Mutations in a minibinder against a bacterial (p)ppGpp synthetase/hydrolase

The target is bacterial guanosine-3',5'-bis(diphosphate) 3'-pyrophosphohydrolase / GTP pyrophosphokinase, or (p)ppGpp synthetase II.

Target sequence, possibly a single domain: MEHIEENLIEKSLQIALNAYAGQKDKAGKAYILHPLRLMAEMQTEEEMSVALLHDVIEDSDYTAQDLLGMGIPENIVKAVQLLSKVDGESYDDFIDRVLKNKLALKIKKADIEDNINVLRLNSLESKDLERVAKYHRAWQKLNNP

Starting binder sequence: GEEEAKLELAKELDELADFVLRKAAKYPPKMRKILRKMFIIAFKALLPEYDASKLEEAYNATQ

This is the structural model for those sequences.
């Protein structure tokens, strides 16, 4: 008998692999490496699922309704939605939404920690420094609400 | 090229899996098994032509 938790993470990974297919990060590496690194830092199966899925609504054609219809639990879909910045929303307002959900908050902290790592970049330009400043402000707000 | 990019991805996946699996003491046994399975699934999905034996060897070494 397979555990529901193992099926959840497996399903989440299959969705992420499909959603991120062919995408690359700012260093030109396969984008899937990012959610895999985040998954590896998590302690629960729900956290692992959110880590794998955290950008699928923002970075693919998957919708929250698609995820629900595929059997992803409502609390996980809600966290993924909260982690998906909406067009026209300020970054600060986005962070305010994330602060109100413990699961989204934990993934967003790990997300920022991974994204701020400039050592993976081939070069460090002024736009990268601006992005680092944004991440640092978000990090401070997430840890000192 | 594309072949060079695939070999680089294989190296990065193998290194990440090795790092995670070598730090196995921070994970409960059930979680280690899940993580191992997920990396093997990801490797096979992304690099179907590549030999996953290094990940499988890491699995055996942590049992």
């Amino acid at each position: 008998m397979e555990h529901i938790e193992e099926n959840l993470i497996e399903k989440s990974l299959q969705i992420a692999l499909n959603a991120y297919a062919g995408q690359k990060d700012k260093a030109g590496k396969a984008y899937i490496l990012h959610p895999l690194r985040l998954m590896a830092e998590m302690q629960t199966e729900e956290e692992m699922s959110v880590a794998l899925l955290h950008d699928v609504i923002e970075d693919s054609d998957y919708t929250a309704q698609d995820l629900l219809g595929m059997g992803i639990p409502e609390n996980i879909v809600k966290a993924v939605q909260l982690l998906s910045k909406v067009d026209g929303e300020s970054y600060d307002d986005f962070i305010d939404r994330v602060l109100k959900n413990k699961l989204a908050l934990k993934i967003k902290k790990a997300d920022i920690e991974d994204n701020i790592n400039v050592l993976r970049l081939n070069s460090l330009e002024s736009k990268d420094l601006e992005r680092v400043a944004k991440y640092h402000r978000a990090w401070q707000k997430l840890n000192n609400p | 090229g594309e072949e060079e990019a695939k070999l680089e991805l294989a190296k990065e996946l193998d290194e990440l899996a090795d790092f995670v699996l070598r730090k196995a003491a921070k994970y409960p046994p059930k979680m280690r098994k899940i993580l191992r399975k997920m990396f093997i699934i990801a490797f096979k999905a992304l690099l179907p032509e590549y030999d996953a034996s290094k990940l499988e060897e890491a699995y055996n070494a942590t049992q």

All structures and changes in binding described here come from computation, not from measurement.

The first candidate carries the binder mutations E12->Q/A42->G, and its computed binding is about the same as that of the start. In helix 1, glutamine still touches target K29 but gives up the salt bridge to it and the contact with target L33. In helix 2, glycine lacks the methyl group that rested on target L36. New contacts, including a hydrogen bond from binder Y27 to target Q43, may offset these losses. The start remains the current lead.

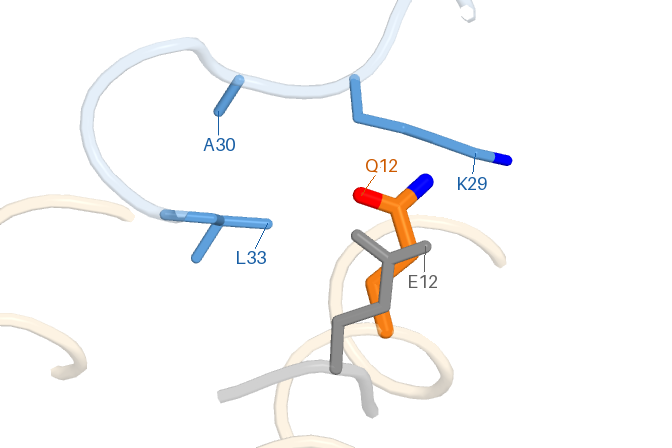
Binder E12->Q near target K29, A30 and L33, with the old side chain in gray, the new one in orange and target residues in blue. Only one of the repeated predictions is pictured each time, with dashes for its possible hydrogen bonds; the text follows the consensus of the predictions, so the two can differ.

With E12->D, computed binding goes up. Aspartate keeps both the salt bridge to target K29 and the contact with target L33, so the contacts do not explain the gain. One possibility is that the shorter acid has less flexibility to lose when it pairs with the lysine. This candidate becomes the current lead.

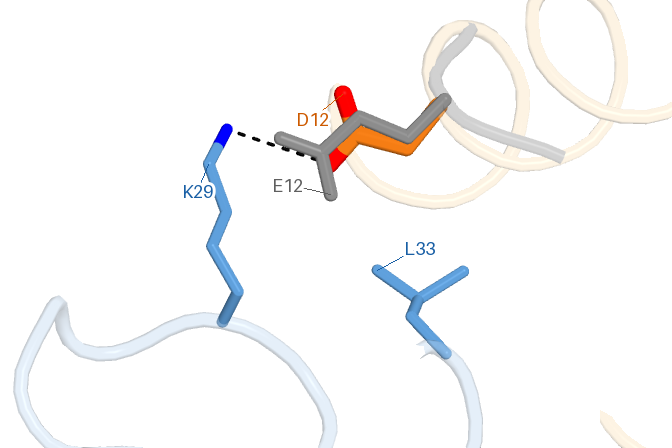
Binder E12->D beside target K29 and L33.

L13->F leaves predicted binding essentially unchanged. The leucine in helix 1 touches target L33, whereas the ring reaches target L36, and binder F19 replaces V20 against target A40. This looks like an even exchange of nonpolar contacts, and the mutation is not kept.

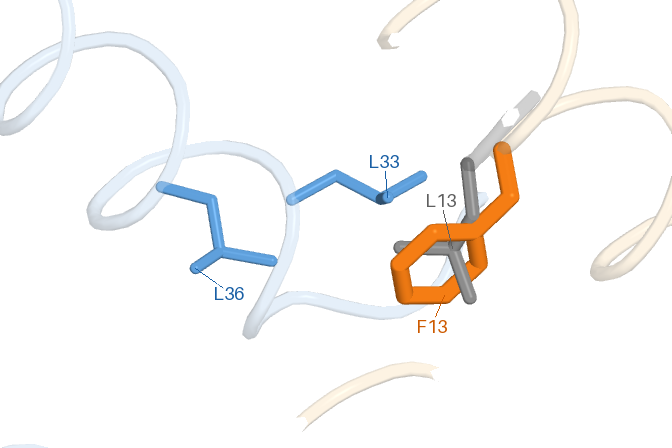
Binder L13->F with target L33 and L36.

A45->Y makes little difference to computed binding and is set aside. Both side chains meet target L17 from helix 2, while the neighboring binder L46 loses contact with target I32. There appears to be room for a ring, but no net benefit from it.

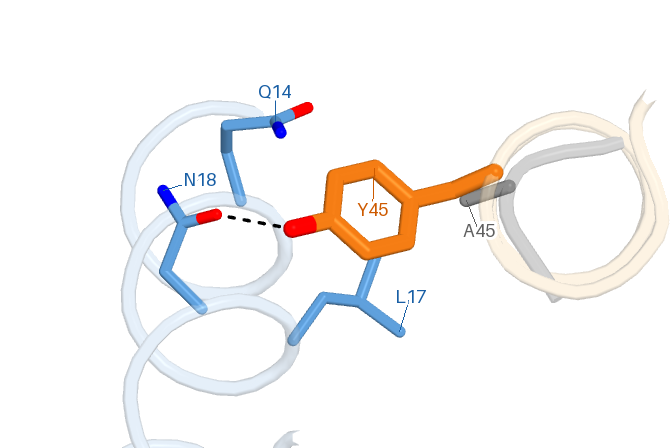
Binder A45->Y near target Q14, L17 and N18.

The L13->R candidate is predicted to bind far more weakly than the current lead. Arginine gives up the contact with target L33 and finds no stable partner, and binder V20 and L46 separate from target A40 and L17, respectively. Since phenylalanine is tolerated here, the likely problem is a charge in nonpolar surroundings rather than size alone.

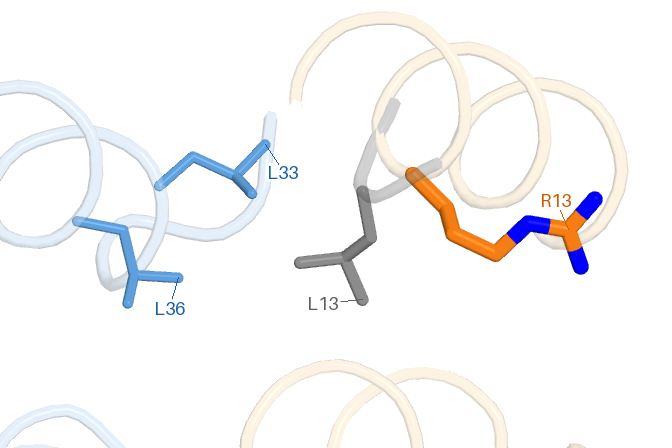
Binder L13->R with target L33 and L36.

On introducing L46->F, computed binding goes down sharply. Leucine lies against target L17 and I32, but with phenylalanine the binder cannot be placed reliably, so there are no new contacts to interpret. A rigid ring may fit poorly against these aliphatic side chains.

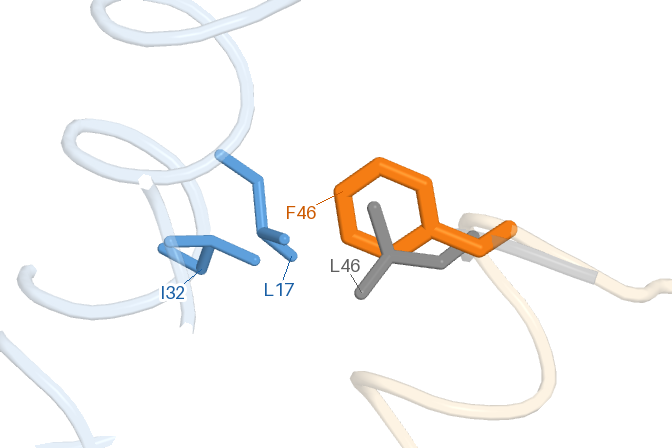
Binder L46->F beside target L17 and I32.

The double mutant Y27->F/A45->L is predicted to bind much more weakly. In the binder's loop, tyrosine forms a hydrogen bond to the backbone of target A40, whereas phenylalanine, lacking the hydroxyl, only grazes target A40 and M42. Leucine at 45 preserves the contact with target L17, but binder M38 loses target E10. The missing hydrogen bond may contribute, although the effects of the two mutations cannot be separated.

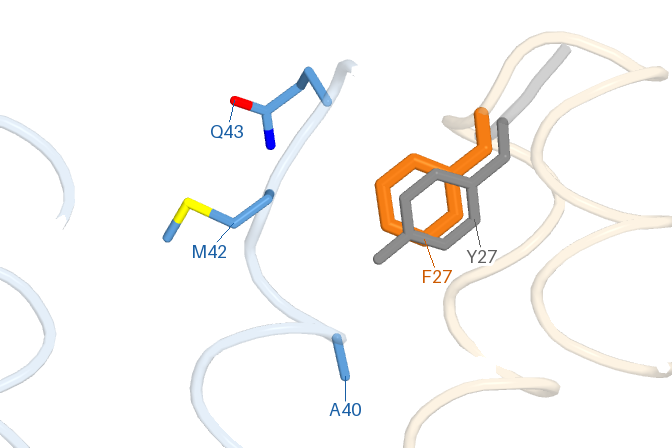
Binder Y27->F near target A40, M42 and Q43.

Computed binding goes down with L16->Q. From helix 1, leucine leans on target L36 and R37, while glutamine keeps R37 and trades L36 for L33. A polar amide is probably a poorer match for this leucine-rich stretch of target helix.

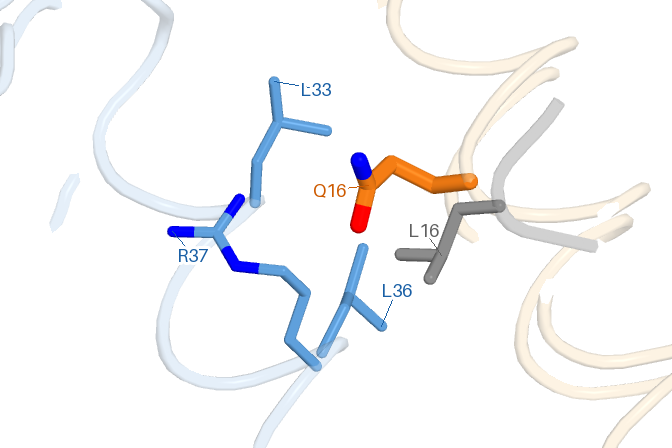
Binder L16->Q with target L33, L36 and R37.

F39->W gives a candidate that is predicted to bind more weakly. In the current lead, this helix 2 phenylalanine only brushes target M39. Tryptophan reaches target L36, but binder M38 loses target E10, and the hydrogen bond from binder Y27 moves along the target backbone from A40 to M42. The larger ring seems to gain its contact by displacing other parts of the interface.

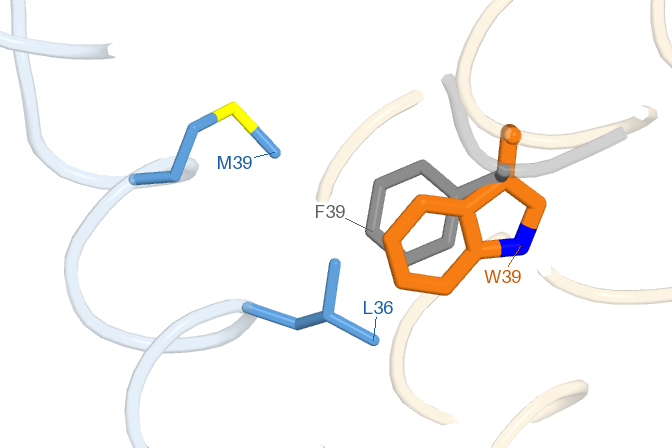
Binder F39->W beside target L36 and M39.

With F39->T, the binder is predicted to bind far more tightly. Threonine has as little contact with target M39 as phenylalanine does, and the differences lie elsewhere. Binder F19 now meets target R37 and A40, and binder K23 meets target E41, at the cost of contacts from binder L13 and V20 and the salt bridge from binder K37 to target E10. Taken with the tryptophan result, this suggests that less bulk at 39 lets helix 1 settle more favorably on the target. The candidate, carrying D12 and T39, becomes the current lead.

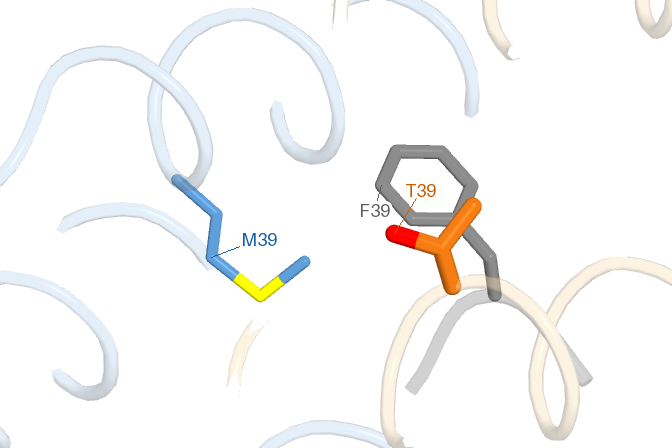
Binder F39->T beside target M39.

M38->Y lowers computed binding. Methionine extends from helix 2 among target I9, E10, L13 and M39, whereas tyrosine retains only I9 and E10. A flexible, nonpolar chain can presumably follow this recess between target helices better than a flat ring with a polar tip.

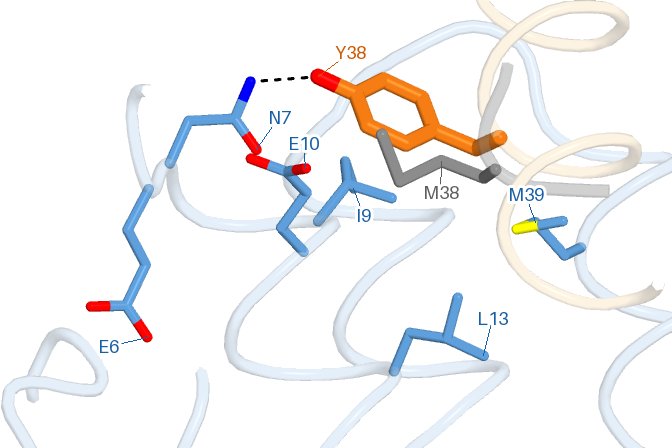
Binder M38->Y among target I9, E10, L13 and M39.

For Y27->L/R36->I, computed binding goes up. In the current lead, tyrosine forms hydrogen bonds with target Q43 and the backbone of A40, E41 and M42, while leucine simply rests against Q43. Binder position 36 has no lasting contact with the target as either arginine or isoleucine. The contacts do not account for the gain, and neither mutation can be credited alone. Both pass into the current lead.

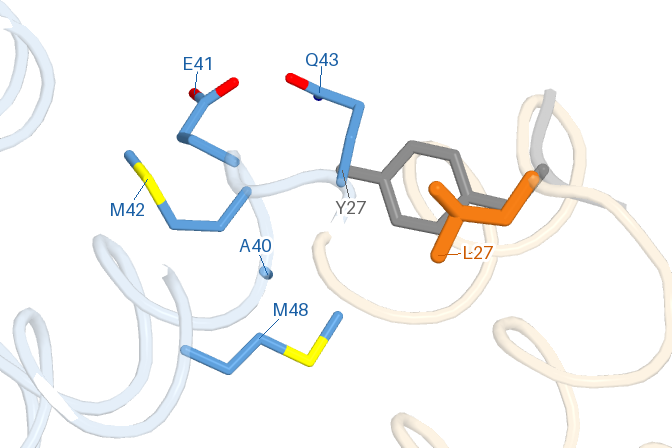
Binder Y27->L near target A40, E41, M42 and Q43.

The I34->V candidate is predicted to bind about as well as the current lead and is not retained. The shorter side chain touches target E6 in place of E45, which suggests that either branched residue can serve at this point on helix 2.

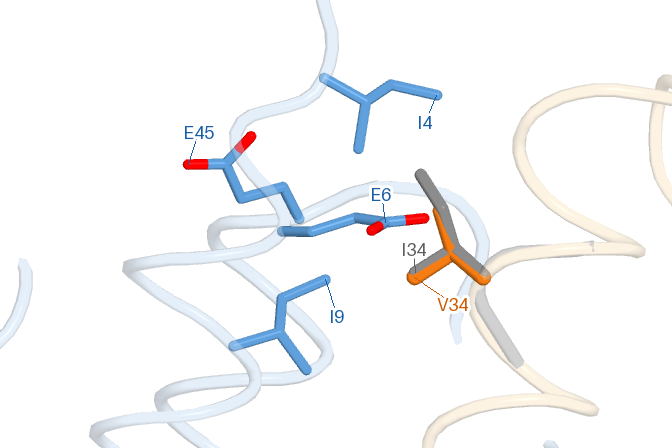
Binder I34->V with target E6, I9 and E45.

After L35->Y, the binder is predicted to bind more weakly. Leucine in helix 2 contacts target M39, A40 and M48. Tyrosine adds a hydrogen bond to the backbone of target L36 but loses M48, and binder F19 and K23 both lose their packing against target E41. The added polar bond apparently does not make up for the poorer fit.

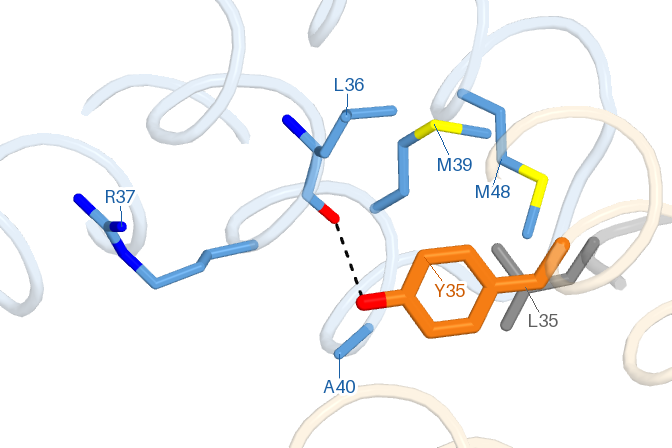
Binder L35->Y among target L36, M39, A40 and M48.

Computed binding holds roughly level with M31->L/M38->I, and the current lead stands. Leucine at 31 keeps target T44 and M48 but not E45, while isoleucine at 38 meets the same target residues as methionine. Aliphatic replacements thus seem acceptable, at least as a pair.

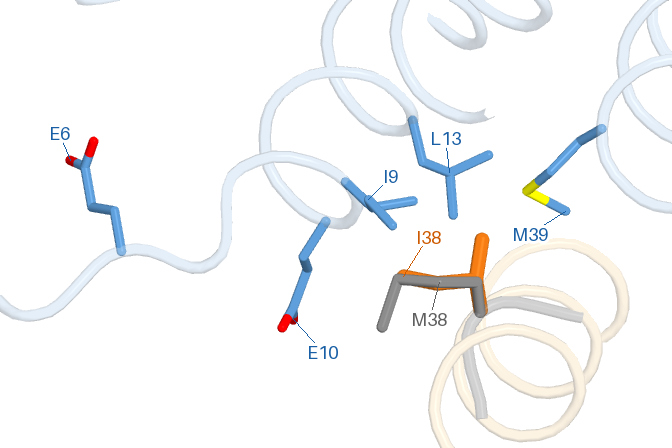
Binder M38->I among target I9, E10, L13 and M39.

I41->K has no clear effect on predicted binding and is not carried forward. Isoleucine lies against target E10 and L13, whereas lysine leaves L13 and forms a salt bridge with E10. The charge pair may roughly repay the lost hydrophobic contact.

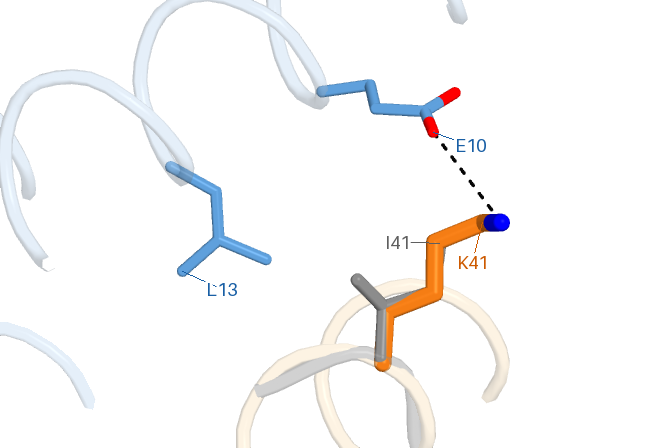
Binder I41->K beside target E10 and L13.

With K37->A, computed binding stays about where it was. Lysine lies along target E6 and forms a salt bridge with it, while alanine makes no persistent contact. That bridge probably contributes little, as is common for charge pairs exposed to water, and the current lead is unchanged.

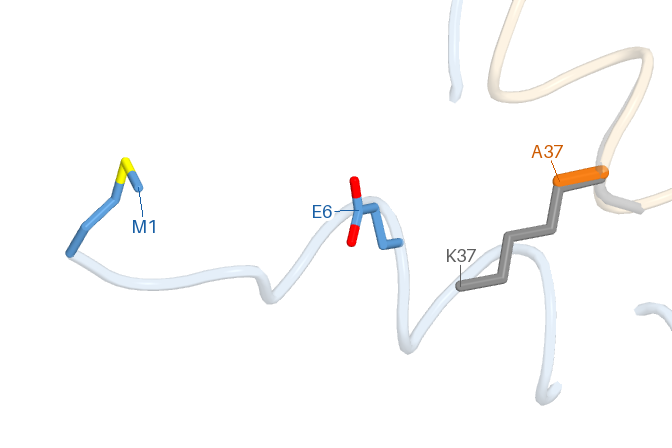
Binder K37->A near target M1 and E6.

The best design of the series carries E12->D/Y27->L/R36->I/F39->T. Its interface is modelled with confidence, and it is predicted to bind far more tightly than the start.

Final binder sequence: GEEEAKLELAKDLDELADFVLRKAAKLPPKMRKILIKMTIIAFKALLPEYDASKLEEAYNATQ

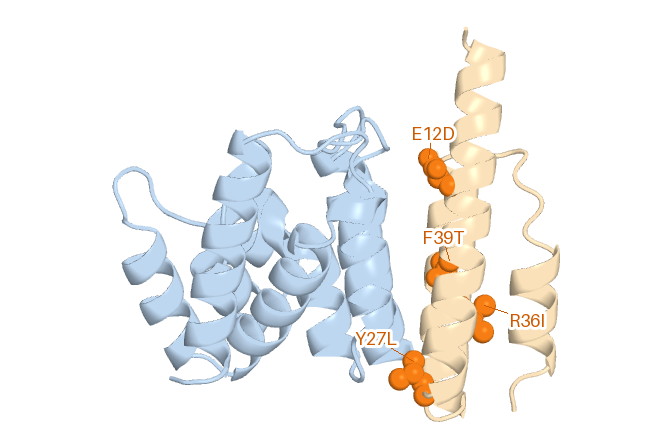
The whole final complex, with the target in pale blue, the binder in pale orange and the side chains that differ from the start as orange spheres.

Against this target, the predictions favor a largely aliphatic binding face. On helix 2, binder M31 and L35 cover target M48, binder M38 fits among target I9, L13 and M39, and binder L46 meets target L17 and I32. Helix 1 is best served by a nonpolar residue at 13, leucine at 16 and aspartate at 12 opposite target K29, while binder F19 and K23 cover target R37, A40 and E41. The small threonine is preferred at binder position 39, and leucine at 27 with isoleucine at 36 is favored as a pair. Binder positions 34, 37 and 41 each tolerate the substitution tried.

The predictions argue against aromatic rings at binder positions 35, 38, 39 and 46, arginine at 13, a polar amide at 16, and the combination of F27 with L45. An added hydrogen bond or salt bridge brings no computed gain at 35 or 41, where it comes at the expense of nonpolar contact.